The most distinctive residue at this site is a phenylalanine on a loop of the target, adenylate kinase isoenzyme F38B2.4 from Microgastrinae. The binder is an 85-residue minibinder with three helices.

Target sequence: MTMKTIWVIGGPGCGKGTQCSKIIDKFGLLHLSSGDLLREEVASGSPRGASLQELMSKGLFVPTDVVLSLIKERMDKARGDGNIKGFLIDGYPRELEQGIQFEKDVCPVDLILFFDVKNETMKTRLLGRAAVSGRADDNEETIVKRIEIFNEKNSKIVEHYKDKVVKITAEGAVESIFDEASKALEPLFS

Starting binder: QYSFKQEELDNGKRAYSAMIFIYKSMGASEKEAKKRLKNFLIETAKKLEEEIKKNPSNKKKLKRFEKKAKLLLEVYKREEEAASQ

The predicted pose of the binder on its target:
């Protein structure tokens, strides 16, 4: 049995959440979002969840190798489930060292979907969201800096994994972007 | 460069203990958990120091995070000193 492992990367505002939902439905994948995993562990009421809540409520770091271990635990639990064809890893890695650690501790990545948008598109979408949310710290300067940090870290992932990265132009209609992502994934599941 | 009040150190000890517990709950020995936590905190502090130099407009927020990482490193050092006595 060959369960496939896919990482999803993309800048803030690229719309990958919508695409992830469509992809997991079409290909029968288990969606492992780093944020969801943390929230689920906290909500479970486990002693580990209480410790995570302690850190997060104080604005402290959750170590990245803890996040990786949560991902690995869910992957290991799902192995052998005939209904799951593979894993869609979302929100990890966010930098190259994390990707290298994933492959060392968990398994090789099979494909990386990069939902690529222009900086102007990311800025426009993030500014539009900030106007609706009313958050004071979501101003243009903060948003531009978030985009710069993403680009710096993301370029290192893409360069290192160039033979496994499929860039998806994420500028157009949702269905058009999904069709492109589906075409990239179909060879893995045929 | 940072000094820490006793209240901050007490809160830091609770956070330190929570981090150690999380690592151990995932199968790490206490020695391995402490090593992983120390390495994570050192790396985090270094990355924050570099980011502060690159992003002066976000300096106040980044320095809060840097202070927290260095607080936990200070707690780590004190815990190791206590264990050696």
């Amino acid at each position: 049995m060959t369960m496939k492992t896919i990482w999803v990367i993309g800048g803030p505002g690229c719309g990958k959440g919508t695409q992830c939902s469509k992809i997991i439905d079409k290909f029968g994948l288990l969606h492992l979002s780093s944020g969801d995993l943390l929230r689920e562990e906290v909500a479970s009421g486990s002693p580990r969840g209480a410790s995570l809540q302690e850190l997060m409520s104080k604005g402290l770091f959750v170590p990245t190798d803890v996040v990786l271990s949560l991902i690995k635990e869910r992957m290991d639990k799902a192995r052998g489930d005939g209904n799951i064809k593979g894993f869609l890893i979302d929100g990890y890695p966010r930098e190259l060292e994390q990707g290298i650690q994933f492959e060392k501790d968990v398994c090789p990545v099979d494909l990386i979907l990069f939902f690529d948008v222009k900086n102007e598109t990311m800025k426009t979408r993030l500014l539009g969201r900030a106007a609706v949310s009313g958050r004071a710290d979501d101003n243009e300067e903060t948003i531009v800096k978030r985009i710069e940090i993403f680009n710096e870290k993301n370029s290192k992932i893409v360069e290192h994994y160039k033979d496994k990265v499929v860039k998806i132009t994420a500028e157009g209609a949702v269905e058009s972007i999904f069709d492109e992502a589906s075409k990239a994934l179909e060879p893995l599941f045929s | 460069q940072y000094s820490f009040k006793q209240e901050e150190l007490d809160n830091g000890k609770r956070a330190y203990s929570a981090m150690i517990f999380i690592y151990k709950s995932m199968g790490a020995s206490e020695k391995e958990a402490k090593k992983r936590l120390k390495n994570f905190l050192i790396e985090t502090a270094k990355k924050l120091e570099e980011e502060i130099k690159k992003n002066p407009s976000n300096k106040k927020k980044l320095k809060r995070f840097e202070k927290k990482a260095k607080l936990l490193l200070e707690v780590y050092k004190r815990e190791e000193e206590a264990a050696s006595q």

Every structure and binding effect here is computed, and none is measured.

That phenylalanine is target Phe61, initially surrounded by binder Phe40, Thr44 and Leu48 from helix 2 and Phe65 and Ala69 from helix 3. The binder's helix 1 lies along a largely hydrophobic patch that includes target Leu52, Leu55, Pro63, Val66 and Leu70. Mutations always refer to the binder, and each candidate is built on, and compared with, the best design so far.

## Candidate 1

With F21R, I22A, M26Y and K68R, predicted affinity falls far below that of the starting design. No reliable pose emerges, so only the old contacts can guide us. Binder Phe21, Ile22 and Met26 form a stretch of helix 1 covering target Pro47, Arg48, Leu52, Val66 and Leu70, while Lys68 hydrogen-bonds to the target's loop backbone. Disturbing so much packing at once is a plausible cause.

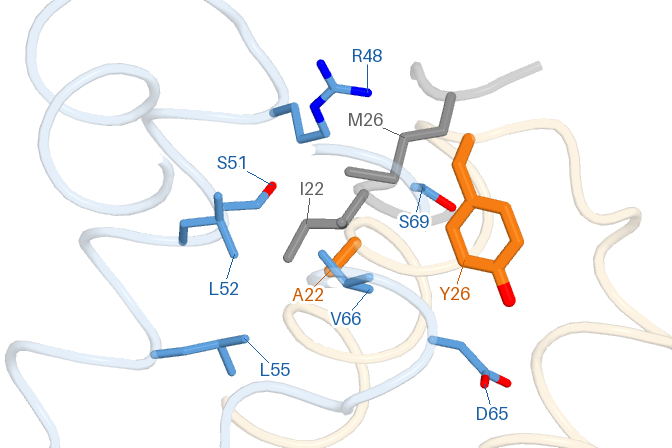
M26Y and I22A near target Arg48, Leu52 and Val66, with old side chains in gray, new ones in orange and target residues in blue. Dashes in these pictures mark polar contacts in a single prediction; some don't hold up in repeat predictions, and the text doesn't count them.

## Candidate 2

What F21R and F40V do to predicted binding is weaken it. Binder Arg21 trades packing on target Pro47 and Arg48 for a hydrogen bond to Ser51 and a salt bridge with Glu54. On helix 2, the small Val40 still reaches target Pro63 but not Phe61. Binder Phe65 also leaves that ring as Leu41 moves in. Exposed polar contacts may be poor compensation for lost aromatic packing.

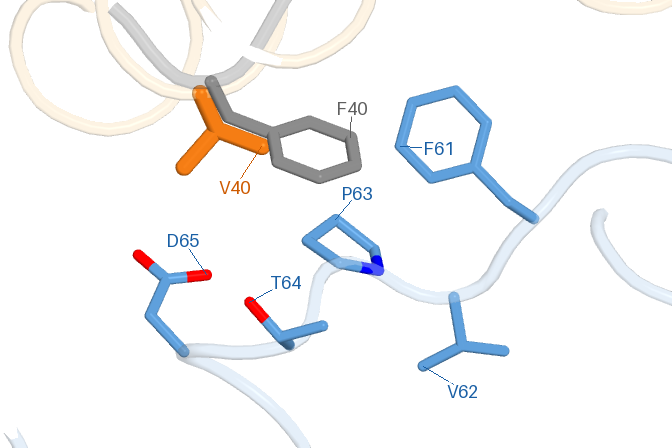
F40V beside target Phe61 and Pro63.

## Candidate 3

Bearing M19Y and S57V, the binder is predicted to hold the target more strongly. On helix 1, Met19 packed only against target Leu55. Tyr19 keeps that contact, adds Pro63 and hydrogen-bonds to the backbone of Phe61. Tyrosine suits such a spot, with a ring for the greasy side chains and a hydroxyl for the backbone. Binder Val57 merely grazes target Glu141 and Lys145, so the tyrosine is the likelier contributor. Both mutations carry forward.

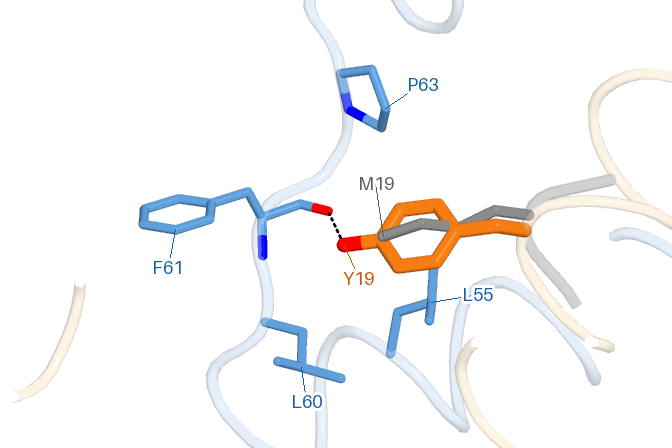
M19Y among target Leu55, Leu60, Phe61 and Pro63.

## Candidate 4

With N11Q, F21W, N58Q and F65L, computed affinity declines. Binder position 11 loses a backbone hydrogen bond with target Lys58, and Gln58 on helix 3 shifts from target Lys145 to Thr142. The larger Trp21 finds only the same target Pro47 and Arg48, while binder Leu65 stays on target Phe61. Binder Lys47 gains salt bridges, so the contacts give no clear explanation.

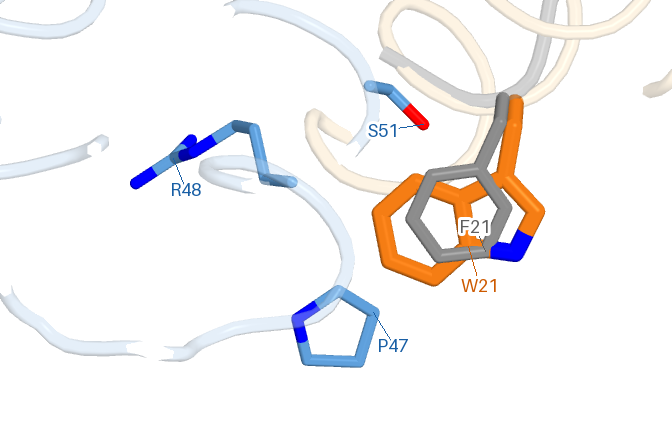
F21W next to target Pro47, Arg48 and Ser51.

## Candidate 5

Y19M and K47R weaken modelled binding sharply. Back at methionine, binder position 19 touches target Leu55 and Phe61 but loses Pro63 and the backbone hydrogen bond. On helix 2, Arg47 forms a salt bridge with target Glu95, though it also sits near the positive Lys153. The drop supports the case for tyrosine without ruling out a cost from the arginine.

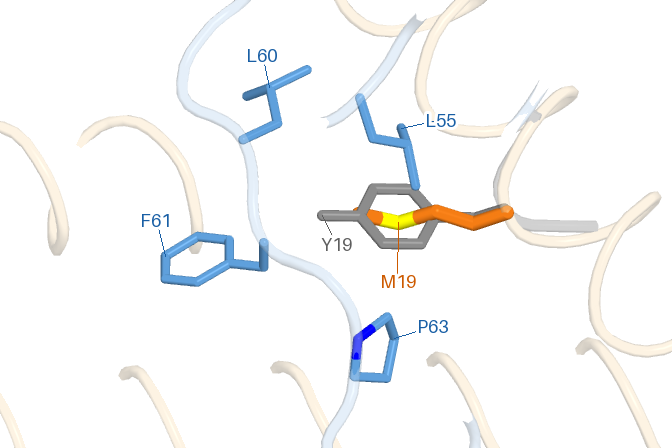
Y19M beside target Leu55, Phe61 and Pro63.

## Candidate 6

Carrying N58L and F65D, the binder is expected to bind more tightly. Its Asn58 packed on target Lys145, whereas Leu58 covers Thr142 as well. The carbon-rich parts of those polar side chains offer a reasonable surface for leucine. Binder Asp65 still touches target Phe61, although the contacts don't show why aspartate would suit that spot. Nearby, binder Asn55 gains a hydrogen bond and packing with target Lys145. Both mutations are kept.

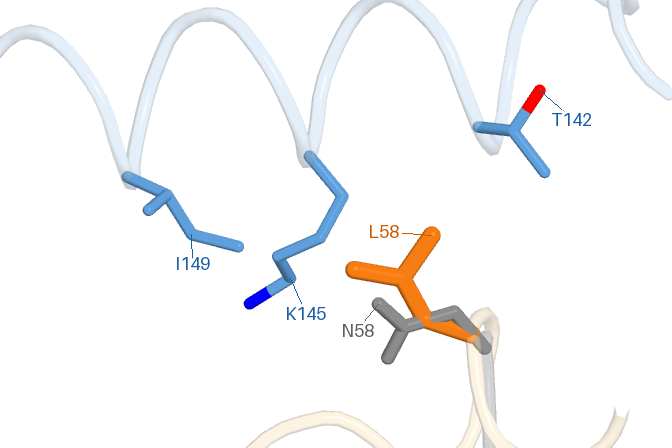
N58L near target Thr142, Lys145 and Ile149.

## Candidate 7

In silico, the R14D and V57Y variant loses affinity. Binder Arg14 was near the positive target Lys58, but Asp14 is near the negative Glu54, so one repulsion replaces another. Tyr57 abandons valine's packing on target Glu141 and Thr142 for Lys145, which binder Asn55 and Leu58 stop packing against. The big ring may be displacing its neighbors.

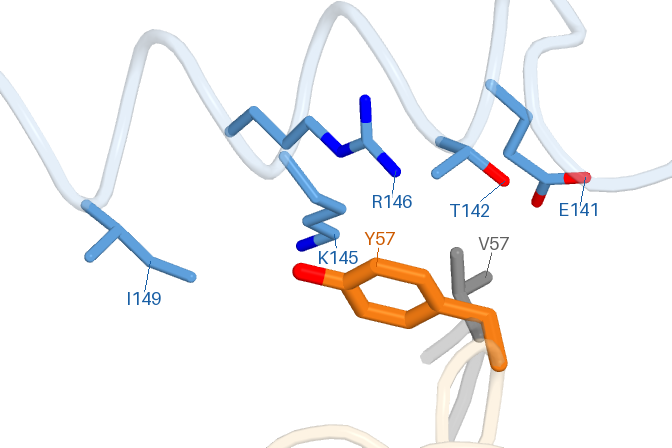
V57Y near target Glu141, Thr142 and Lys145.

## Candidate 8

K47P and D65E weaken predicted binding greatly, and the complex cannot be placed with confidence. Binder Lys47 had a salt bridge with target Glu97, and Asp65 lay against target Phe61. Proline lacks the backbone NH that a helix needs, so I suspect damage to helix 2, though the longer glutamate could contribute.

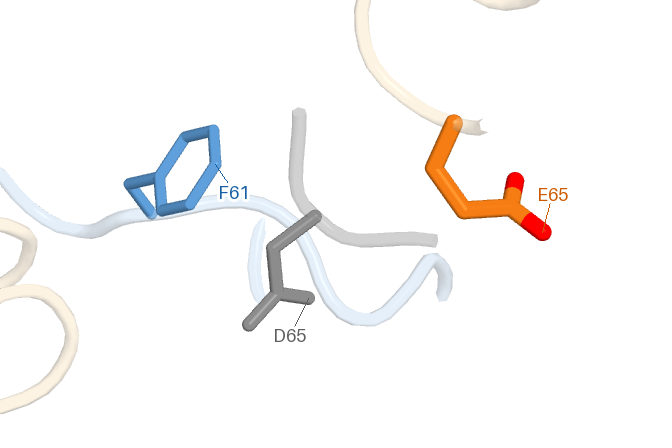
D65E beside target Phe61, with the variant laid onto the earlier design's pose.

## Candidate 9

With N55V and L72R, the binder is predicted to bind far less strongly, again without a trustworthy pose. Binder Asn55 sits in a loop and hydrogen-bonded to target Lys145, which valine's side chain cannot do. Leu72 only brushed target Leu60, but arginine there brings a charge toward a hydrophobic region. Either change might also upset the binder's own fold.

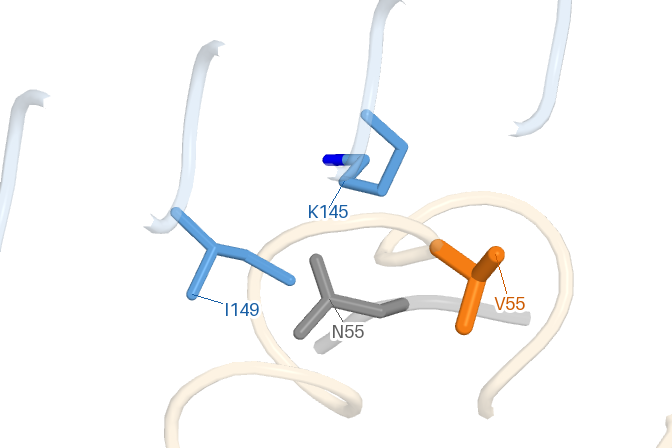
N55V near target Lys145 and Ile149, superimposed on the earlier design's pose.

## Candidate 10

For Y19F, L48R, K68E and L72P, computed affinity drops steeply. Binder Phe19 still packs on target Leu55 and Pro63, but without a hydroxyl it loses the bond to the Phe61 backbone. Binder Leu48 and Lys68 both touched that phenylalanine, and Lys68 also hydrogen-bonded to the backbone of target Gly59. Arg48, Glu68 and Pro72 make no lasting contacts. Much of the grip on the loop goes at once, and the proline may also distort helix 3.

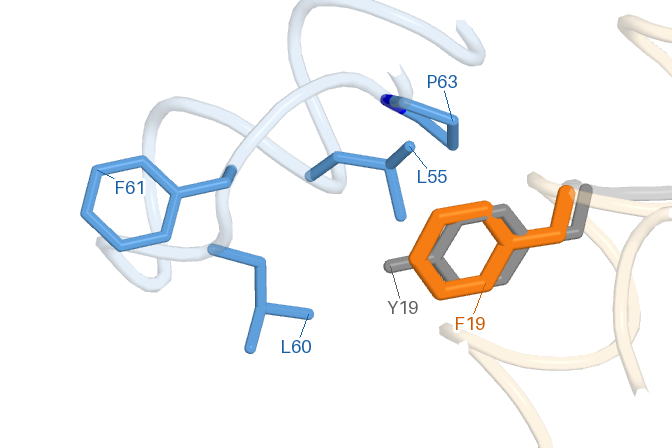
Y19F among target Leu55, Phe61 and Pro63.

## Candidate 11

Together, N11M, M26F, R36K and K61R strengthen modelled binding. Binder Met11 packs on target Lys58, which asparagine only skimmed. Phe26 keeps methionine's contacts with target Arg48, Ser69 and Leu70 while giving up Val66, and neighboring binder Ser25 gains hydrogen bonds to that arginine. Lys36, like the arginine before it, hardly touches target Asp65.

On helix 3, Lys61 had no stable contact, but Arg61 forms salt bridges with target Asp137 and Asp138, at the price of approaching Arg135 and Arg146. The credit cannot be divided here, and all four mutations carry forward.

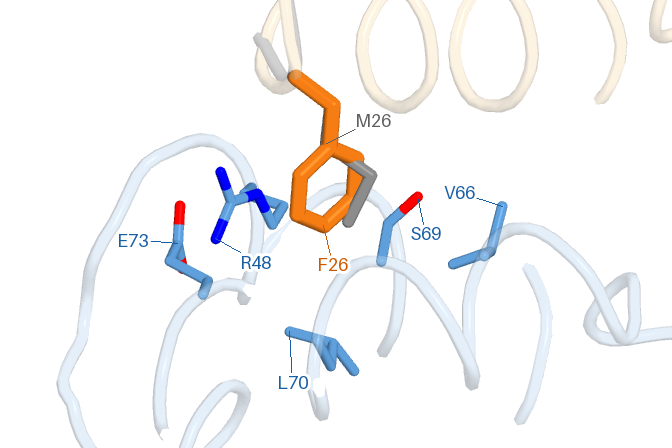
M26F near target Arg48, Val66, Ser69 and Leu70.

## Candidate 12

Bearing S25L and F40M, the binder has a weaker predicted hold. Leu25 packs on target Pro47 and Arg48 but loses serine's hydrogen bonds to the arginine. Binder Met40, like the earlier valine, keeps target Pro63 and loses Phe61. The repetition suggests that a ring at position 40 is useful for spanning both.

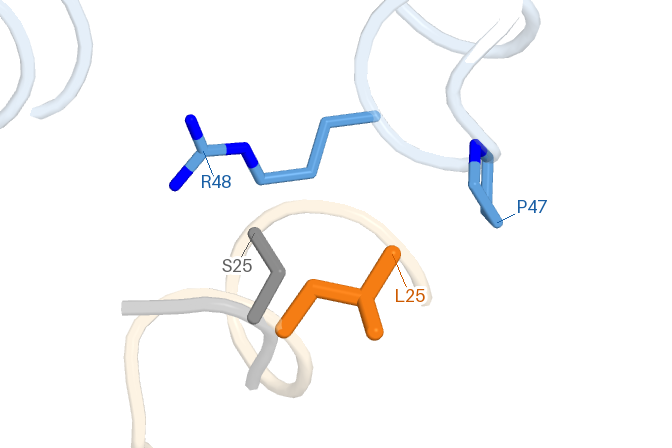
S25L beside target Pro47 and Arg48.

## Candidate 13

In silico, D65N and K68R leave affinity on par with the best design so far, so neither is kept. Binder Asn65 touches target Phe61 just as aspartate did, suggesting that the negative charge is dispensable. Arg68 preserves lysine's hydrogen bond to the target Gly59 backbone and its packing on Leu60 and Phe61. Either long, basic side chain seems able to do this job.

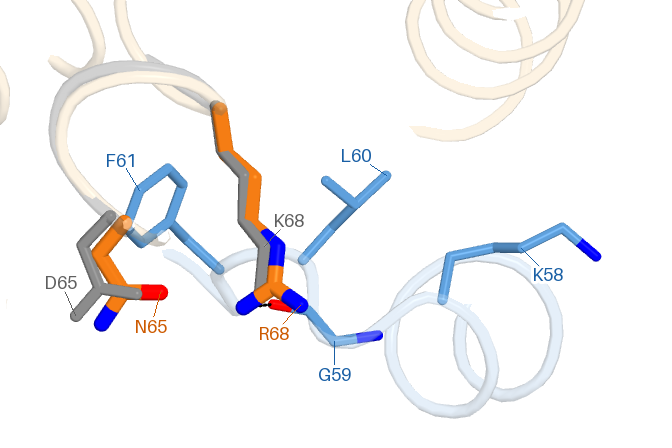
K68R and D65N along target Lys58, Gly59, Leu60 and Phe61.

## Candidate 14

A18K and R61N leave predicted binding about as it is, and are not retained. Binder Lys18 keeps alanine's packing on target Ser51, Glu54 and Leu55 and gains a salt bridge with Glu54, but binder Arg14 loses its own bridge to that residue. Asn61 still touches target Asp137 while shedding both arginine's salt bridges and its repulsions. Gains and losses may simply cancel.

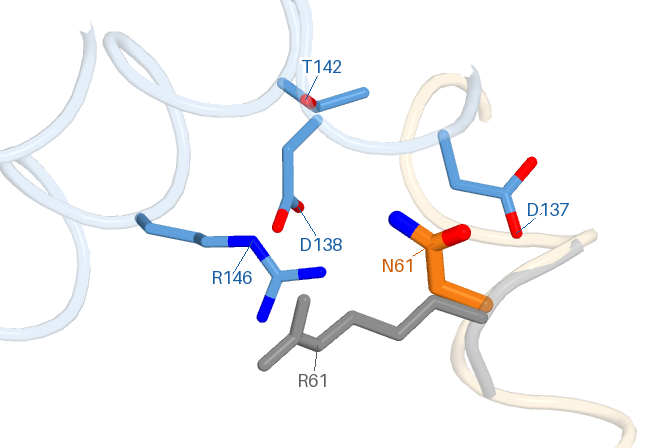
R61N near target Asp137, Asp138 and Arg146.

## Candidate 15

With A18L and E51V, the binder is expected to bind about as strongly, and the best design so far stands. Leu18 meets the same target Ser51, Glu54 and Leu55 as alanine, so its bulk finds no new partner. On helix 2, Val51 is as marginal a neighbor of target Ile149 as glutamate was.

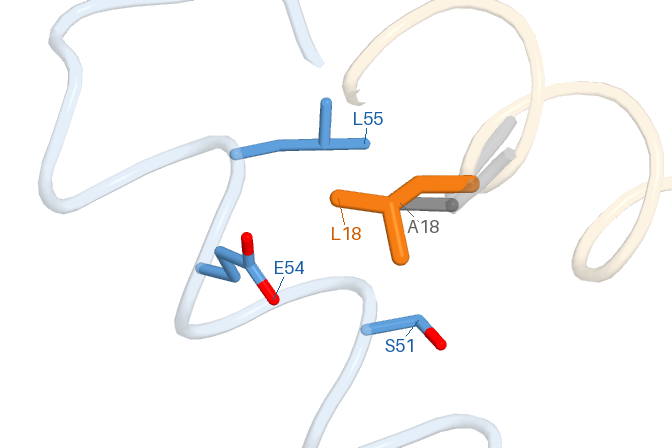
A18L against target Ser51, Glu54 and Leu55.

## Candidate 16

The F21Y and F26K variant's computed affinity declines. Binder Tyr21 keeps the packing on target Pro47 and Arg48. Lys26 turns to target Asp65 for a salt bridge and a backbone hydrogen bond, leaving Arg48 and Leu70, and binder Ser25 loses its hydrogen bonds to the arginine. Uncovering that surface probably costs more than the new charge pair returns.

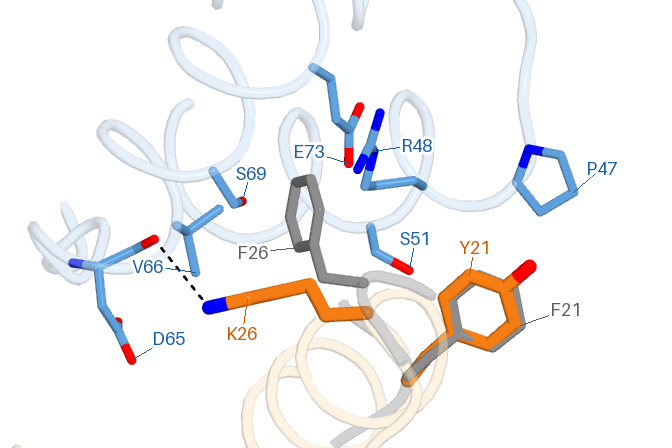
F26K and F21Y near target Pro47, Arg48, Asp65 and Ser69.

## Candidate 17

K47G and R61M make little difference to modelled binding and are not carried forward. Binder Gly47 loses both the salt bridge with target Glu95 and the repulsion from Lys153. Met61 only grazes target Asp137, Asp138 and Arg146. Both original residues faced mixed charges, which may be why they are replaceable. Tolerance of glycine also suggests that the trouble with K47P and D65E went beyond a lost salt bridge.

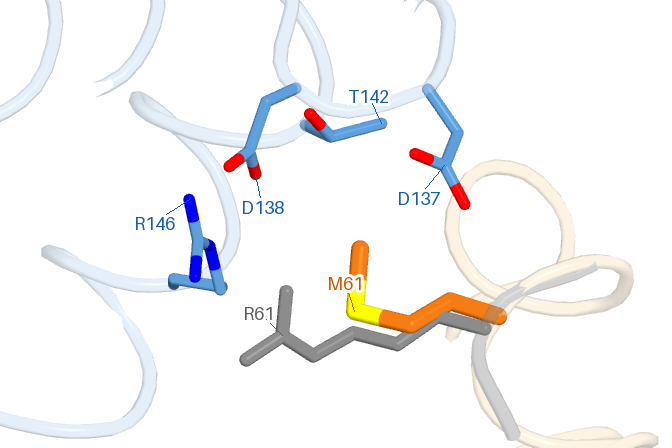
R61M near target Asp137, Asp138 and Arg146.

## Candidate 18

Bearing Y19V and F26M, the binder is predicted to bind less strongly. Val19 retains target Leu55 and Pro63 but cannot hydrogen-bond to the Phe61 backbone, a loss shared by every replacement for this tyrosine. Binder Met26 regains target Val66, yet Ser25 again loses its hydrogen bonds to target Arg48. Phenylalanine at 26 may help hold that arginine in place.

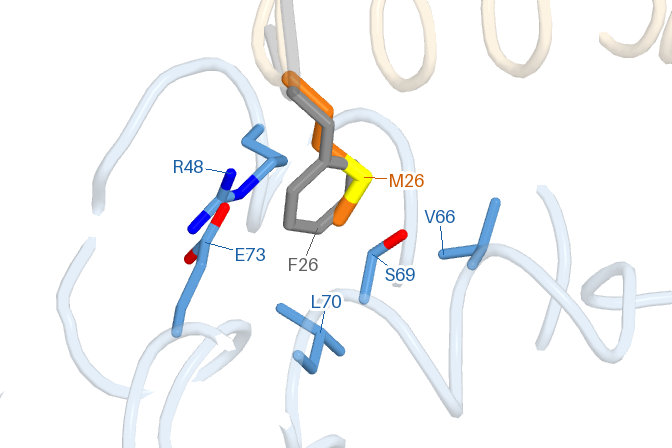
F26M among target Arg48, Val66, Ser69 and Leu70.

## What this target wants

The best design overall is candidate 11, with a confidently modelled interface and far stronger predicted binding than the start. It carries N11M, M19Y, M26F, R36K, S57V, N58L, K61R and F65D.

Final binder: QYSFKQEELDMGKRAYSAYIFIYKSFGASEKEAKKKLKNFLIETAKKLEEEIKKNPVLKKRLKRDEKKAKLLLEVYKREEEAASQ

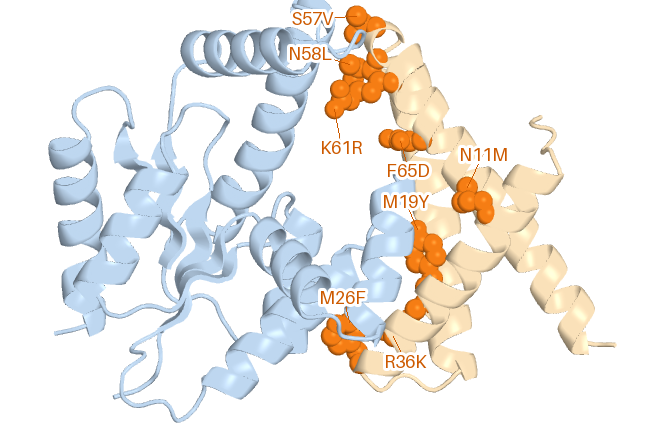
The whole final complex, with the target in pale blue, the binder in pale orange and side chains that differ from the start as orange spheres.

No mutation was tried alone, so these preferences are inferences. Above all, the predictions favor enclosing target Phe61 and bonding to the backbone of its loop. On the binder, that means tyrosine at 19, phenylalanine at 40 and lysine or arginine at 68, with Thr44, Ala69 and Leu72 completing the packing. Position 65 accepts aspartate or asparagine.

Along binder helix 1, they favor phenylalanines at 21 and 26 and serine at 25 around target Arg48, with Ile22 and Tyr23 covering the patch around target Val66. On helix 3, medium-sized hydrophobic residues at 57 and 58 suit the surface around target Lys145, helped by Asn55 in the loop. Binder positions 18, 51 and 61 look permissive, and 47 tolerates glycine.

The predictions argue against putting proline in the helices, losing the Tyr19 hydrogen bond, or trading hydrophobic packing for exposed salt bridges, particularly where the target offers both charges side by side.